An exposed phenylalanine sits on a strand of the small ribosomal subunit protein uS5, beside a helix bearing two isoleucines, with charged side chains around them. This site was the target for an 88-residue minibinder.

Target sequence: MKTKGPEYIEQTIHVNRVAKVVKGGRRFSFNALVAAGDGMGRVGVGLGKANEITDAIRKATESAKRSMIRIPLLRGTIPFEVHGKYGAGYIVLKPASPGTGVIAGGPVRAIMESAGIRDILAKSLGSNNPHNLVKATMKGLEQLESAREVAKRRGISVNQLFGIESNGHGKETEDNAGEKPDREPTEA

Starting binder: MDLTLEELERLAEYLFDEKGADKVVFYVDGRPIVFVRRPGEPARIAYYEPGSSEVIHEEYDDFKEALEVLLDLLNESKDGFGFRMFRR

Predicted structure:
Amino acid sequence: MKTKGPEYIEQTIHVNRVAKVVKGGRRFSFNALVAAGDGMGRVGVGLGKANEITDAIRKATESAKRSMIRIPLLRGTIPFEVHGKYGAGYIVLKPASPGTGVIAGGPVRAIMESAGIRDILAKSLGSNNPHNLVKATMKGLEQLESAREVAKRRGISVNQLFGIESNGHGKETEDNAGEKPDREPTEA
Amino acid sequence: MDLTLEELERLAEYLFDEKGADKVVFYVDGRPIVFVRRPGEPARIAYYEPGSSEVIHEEYDDFKEALEVLLDLLNESKDGFGFRMFRR
């Protein structure tokens, strides 16, 4: 009946065979790229390489779990637009209203779903190579993690930190523990 | 992708036995392949007919036969594949 603690959401973004050129011919191994998250704002990506396919996936999964960051979520979306860049990868992540769904290509979608993001608009403006794209996505999400830490230090929500209207849009886990102002400005 | 049956059998053991999945959706060049294994039921596979929007549904009493079909589908692409697990 009772399960262990929170289940991780894991998606294997890509598995491929890799050849190494060695003295005497070719050797083969597998690369795996995995997104893992708790569905509640924690998410990471990881790479693994091994001679056996399941070992590559296990290594990638462990790496993803070790690299998790925590981002603030507002009712299933991110609190503000971020731009992530890595190598030739460039991704724009935009908040979206409830019911929009995850509008993203496969690698980015896997990250969003693992993080527990239900509504977001993602647009790649650079390379669609999965390695660059997932790292660019994580660079964008790290900006939200940094904002969360600043807001927590000040005892306010991320919305309050950036002057965003705090009207009950999305649930922030820790940041909603702070005081709410009696008067909320209406701002589009 | 030049996946062997033995490599796919190991992956299936990982997914269905170790991780406890009863359904896995594989992605090959963006195309989904739904593969279901539940105790006491035939294995089921659903995928798009090549060049068509029509979905083919197949059932196999012999799990190894189901894996051979899955193997052919995964090996249609040189670029590899992704997947997502579902559990009960």

All structures were computed, and the effect of each change was inferred from those models rather than measured.

In the starting model, the binder's first helix lay against target F30 and the target helix carrying I53 and I57. Its fifth strand paired with the target strand at T12 and V15. Each round altered the working design, meaning the best binder so far.

## Round 1: F83Q

Binder F83, on the fifth strand, made a backbone hydrogen bond to target T12 and packed against T12 and I57. In silico, the F83Q variant's affinity declined sharply. Glutamine kept the backbone bond and added another hydrogen bond to T12, but lost I57. That polar contact apparently could not replace hydrophobic packing.

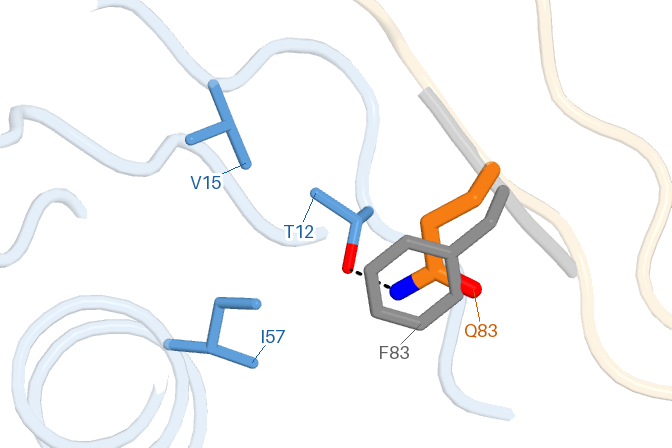
F83Q near target T12, V15 and I57, with the old side chain gray, the new one orange and target residues blue. Each close-up shows one of several predicted models, with close polar atoms joined by dashes; only those that persist from model to model count as bonds in the text.

## Round 2: L3F/R87W

Binder L3 rested on target F30, while R87 only grazed target Y8. With L3F/R87W, the target was predicted to find a looser partner. F3 reached target V15, N16, R17, F30 and I53, and W87 met K4 and G5. The pose shifted, however, and binder M1 traded target N16 and F30 for A19. Either bulky ring may have disturbed the fit.

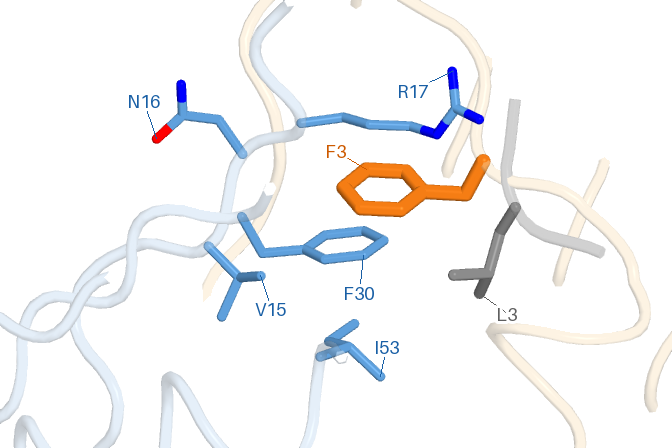
L3F among target V15, N16, R17, F30 and I53.

## Round 3: L11T/M85I

Binder L11, in the first helix, packed against target I53, and M85 brushed target E10. The modelled grip of L11T/M85I loosened greatly. T11 scarcely reached target I53 and T54, and I85 had no lasting contact. Lost packing at position 11 was a plausible cause, though the changes were not separated.

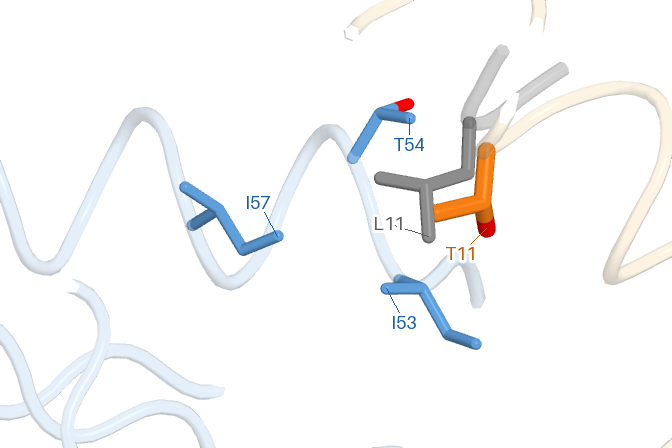
L11T beside target I53, T54 and I57.

## Round 4: L11H

This time binder L11, the partner of target I53, changed alone. Computed affinity for L11H fell far below the working design's. No reliable pose emerged. Histidine and threonine are both more polar than leucine, suggesting that this patch needed a hydrophobic partner.

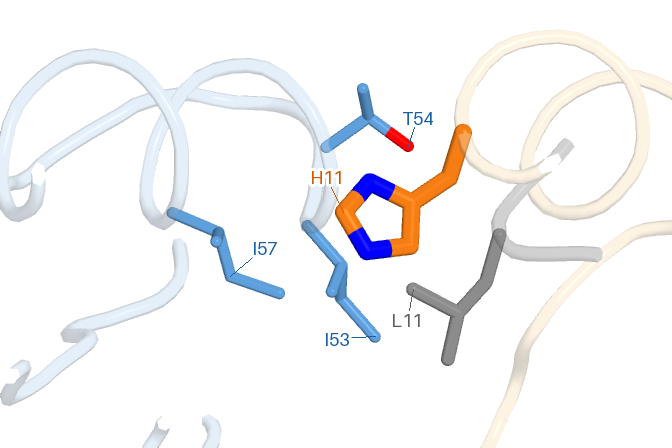
L11H near target I53, T54 and I57.

## Round 5: F63V

Binder F63, in the second helix, had no lasting target contact. F63V was predicted to make an essentially unchanged partner. Valine also stayed clear of the target, and F63 was retained.

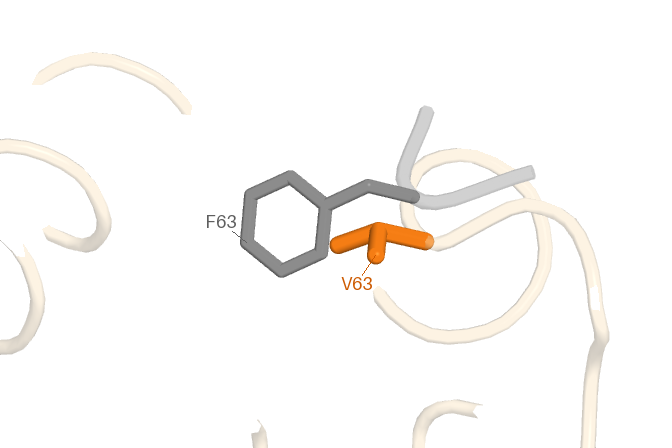
F63V, with no target residue close enough to draw.

## Round 6: F83K

Binder F83 lay against target T12 and I57. The predicted grip of F83K weakened drastically. The model could not place this variant with confidence. Like glutamine, lysine probably suited the hydrophobic surface of I57 poorly.

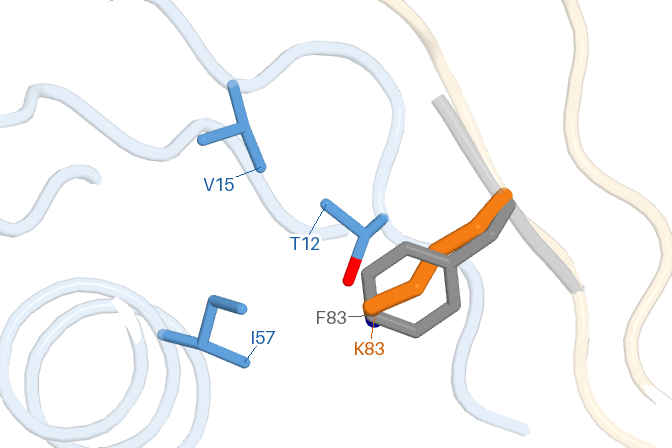
F83K laid onto the earlier design's pose, near target T12, V15 and I57.

## Round 7: V69A

Binder V69, in the second helix, did not steadily touch the target. In silico, V69A improved affinity, and it entered the working design. Alanine made no lasting contact either. Its greater helix propensity may have helped, but the contacts offered no explanation.

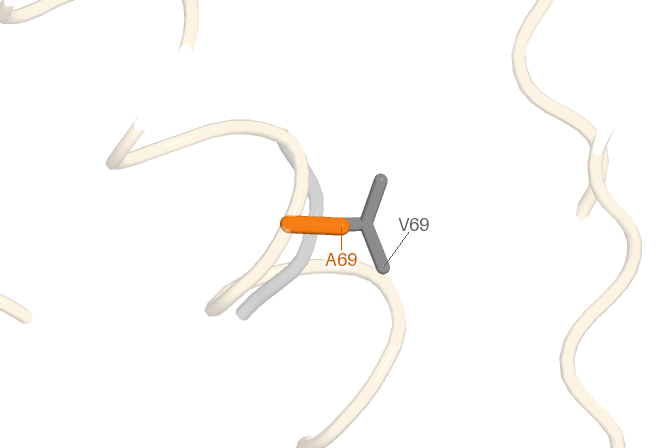
V69A, with no target residue within drawing range.

## Round 8: V34A/F81W

Binder V34, on the second strand, touched P185 in the target's tail. Binder F81 packed on target V15 and shared a backbone hydrogen bond with it. V34A/F81W was expected to be a looser partner. A34 lost its contact, while W81 kept both interactions and added target I53. The smaller residue at 34 or the larger one at 81 could have been responsible.

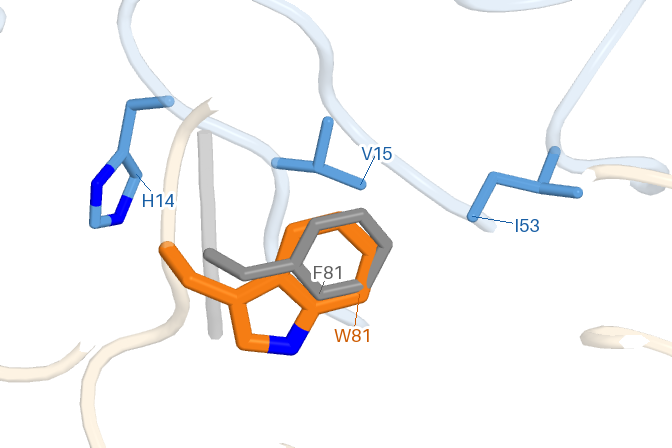
F81W beside target H14, V15 and I53.

## Round 9: E7Y

Binder E7, in the first helix, formed a salt bridge with target R17 and packed on F30. The modelled grip of E7Y loosened severely. Tyrosine touched target F30 and I53, and binder D2 now paired with R17. Neither seemed to compensate for the glutamate's bridge.

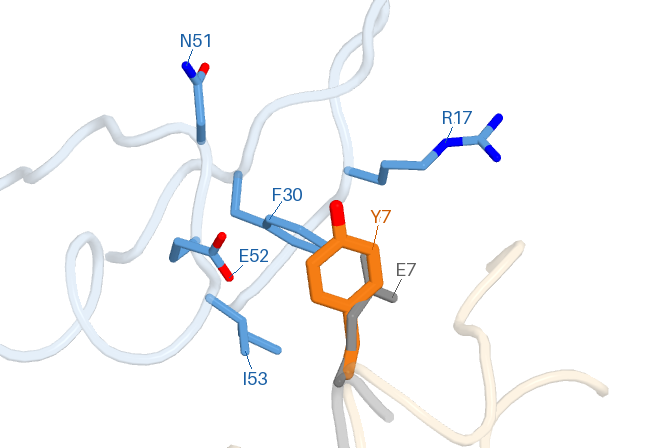
E7Y among target R17, F30, N51, E52 and I53.

## Round 10: E18L/K19E

Binder E18 and K19, in the first helix, formed salt bridges with target R58 and E10, respectively. Computed affinity declined for E18L/K19E. L18 only skimmed R58 and E19 had no lasting contact, although binder R87 picked up target E10. Losing the two original bridges was the likely cost, with each one's share unknown.

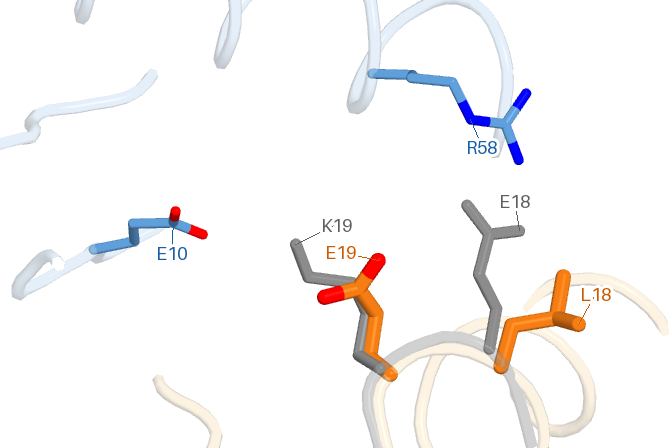
E18L and K19E near target R58 and E10.

## Round 11: E7Y/F83H

Binder E7 engaged target R17 and F30, and F83 engaged T12 and I57. E7Y/F83H was predicted to make a far looser partner. It had no dependable pose. Since E7Y alone had already caused a large drop, histidine's own effect remained unclear.

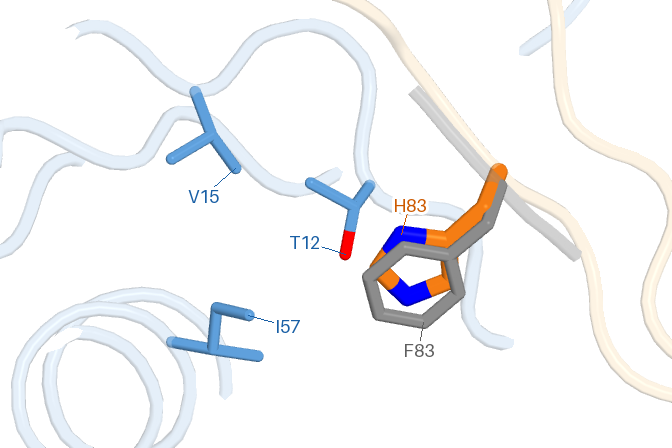
F83H near target T12, V15 and I57.

## Round 12: F63V

Binder F63, still without steady target contact, was changed again, now alongside A69. The predicted grip of F63V neither tightened nor loosened appreciably. Valine again made no lasting contact and was not kept.

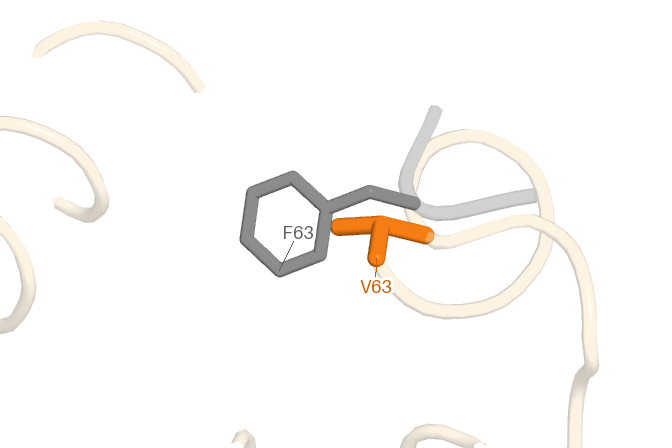
F63V, with no target residue near enough to show.

## Round 13: Y14E

Binder Y14, in the first helix, lay across target T54, I57 and R58. In silico, Y14E lowered affinity steeply. No trustworthy pose was found. Glutamate might have paired with R58, but presumably could not cover the helix as the aromatic ring had.

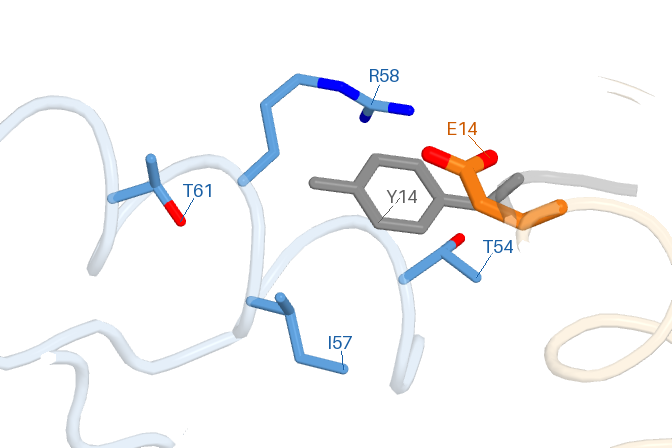
Y14E near target T54, I57, R58 and T61.

## Round 14: E68A

Binder E68, in the second helix, had no steady partner on the target. With E68A, the target was predicted to find a tighter partner, and the change joined V69A in the working design. Alanine gained no contact, so any benefit was presumably indirect.

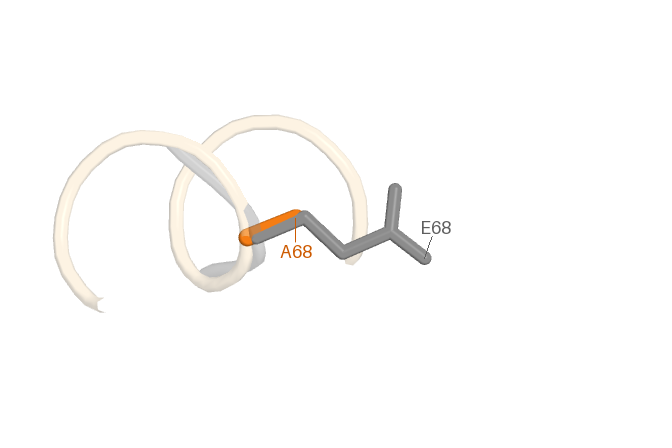
E68A, with no target residue close enough to draw.

## Round 15: E7L

Binder E7 bridged to target R17 and leaned on F30. The computed grip of E7L slackened greatly. Leucine kept F30 but could not form the bridge, and binder L3 lost its own F30 contact. Together with E7Y, this suggested that packing alone could not replace the negative charge.

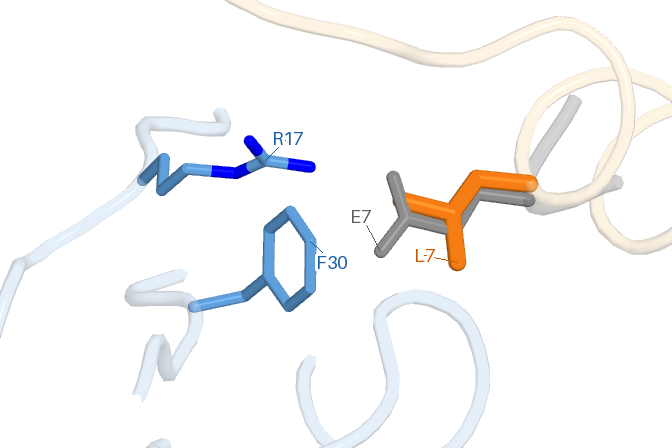
E7L beside target R17 and F30.

## Round 16: K19R

Binder K19 formed a salt bridge with target E10. The modelled affinity of K19R was on par with the working design's. Arginine preserved the bridge, so either positive side chain seemed adequate. K19 stayed.

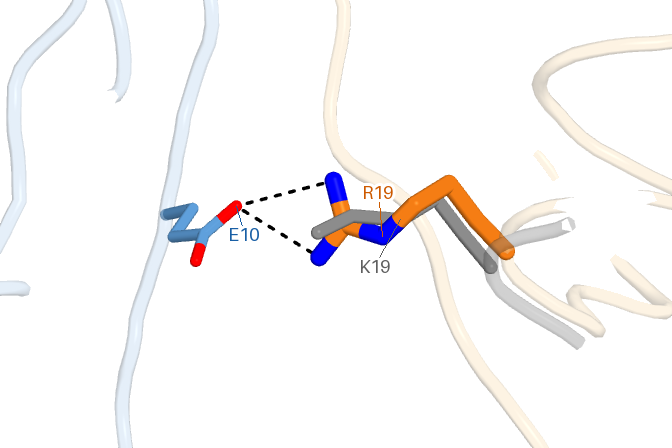
K19R next to target E10.

## Round 17: E49K/S53D

Binder E49 and S53 were loop residues without lasting target contacts. E49K/S53D was predicted to make a tighter partner, and both changes were carried forward. Neither new residue touched the target steadily, leaving the gain unexplained and the credit unassigned.

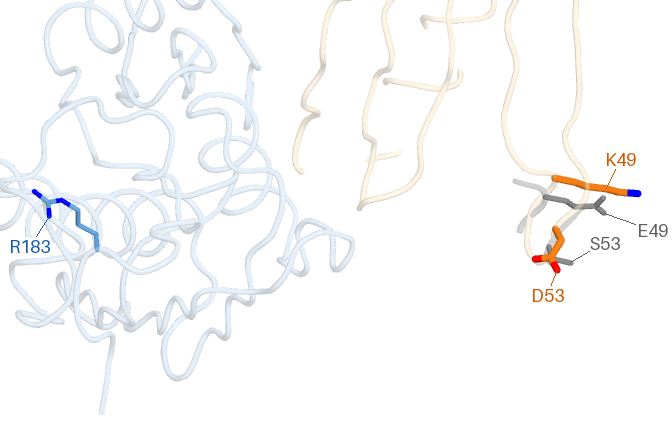
E49K and S53D, shown with target R183.

## Round 18: K19R/F81I

Binder K19 paired with target E10 and sat near the like-charged K65. F81 now held target V15 through its backbone alone. The predicted grip of K19R/F81I was about the same, and the pair was not adopted. Both the bridge and the backbone bond survived, probably explaining the tolerance. R19 avoided K65, while binder M1 lost target F30.

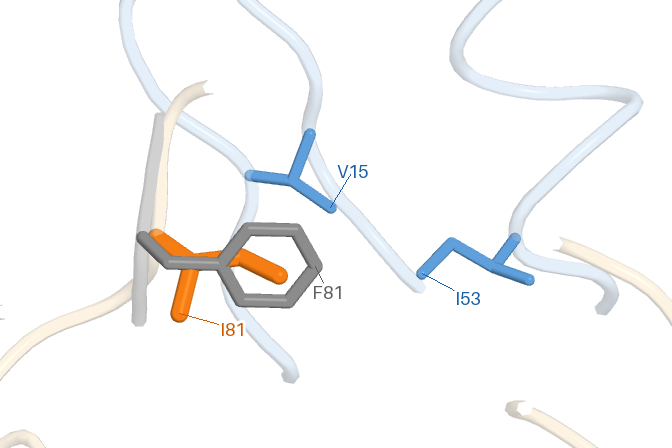
F81I near target V15 and I53.

## The final design

The best design carried E49K/S53D/E68A/V69A, and its predicted binding was far stronger than the starting binder's. Its interface was modelled with confidence, although none of the four changed residues steadily touched the target.

Final binder: MDLTLEELERLAEYLFDEKGADKVVFYVDGRPIVFVRRPGEPARIAYYKPGSDEVIHEEYDDFKEALAALLDLLNESKDGFGFRMFRR

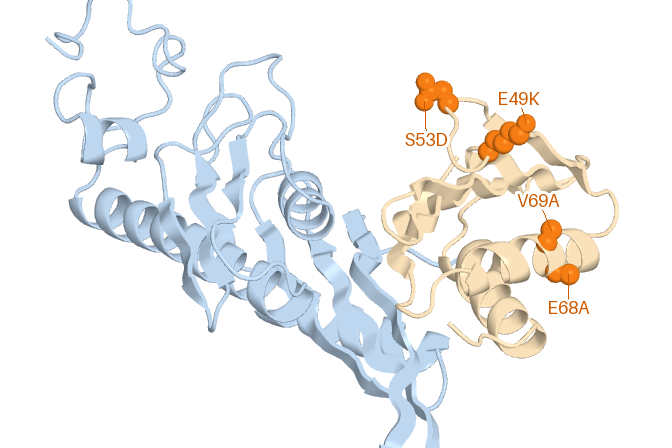
The final complex, with the target pale blue, the binder pale orange and side chains differing from the start as orange spheres.

## What the predictions favored

The predictions favored large hydrophobic binder side chains against the target helix: L11 on I53, Y14 across T54, I57 and R58, and F83 on T12 and I57. They also favored an acid at binder position 7, facing target R17 beside F30. Keeping binder E18 opposite target R58, with lysine or arginine at 19 opposite target E10, was preferred to changing both charges.

Binder positions 81 and 83 paired with the target strand through their backbones, and 81 tolerated isoleucine when tried with K19R. Salt bridges from binder R10 to target E52 and binder R84 to target E113 persisted but were never tested. Away from the interface, the models preferred alanines at binder 68 and 69 and the K49/D53 pair.

The changes to avoid, by these predictions, were polar or charged replacements at binder 11, 14 and 83, and loss of the charge at 7. Larger aromatics at 3, 81 and 87, tried only in double changes, added contacts without improving predicted binding.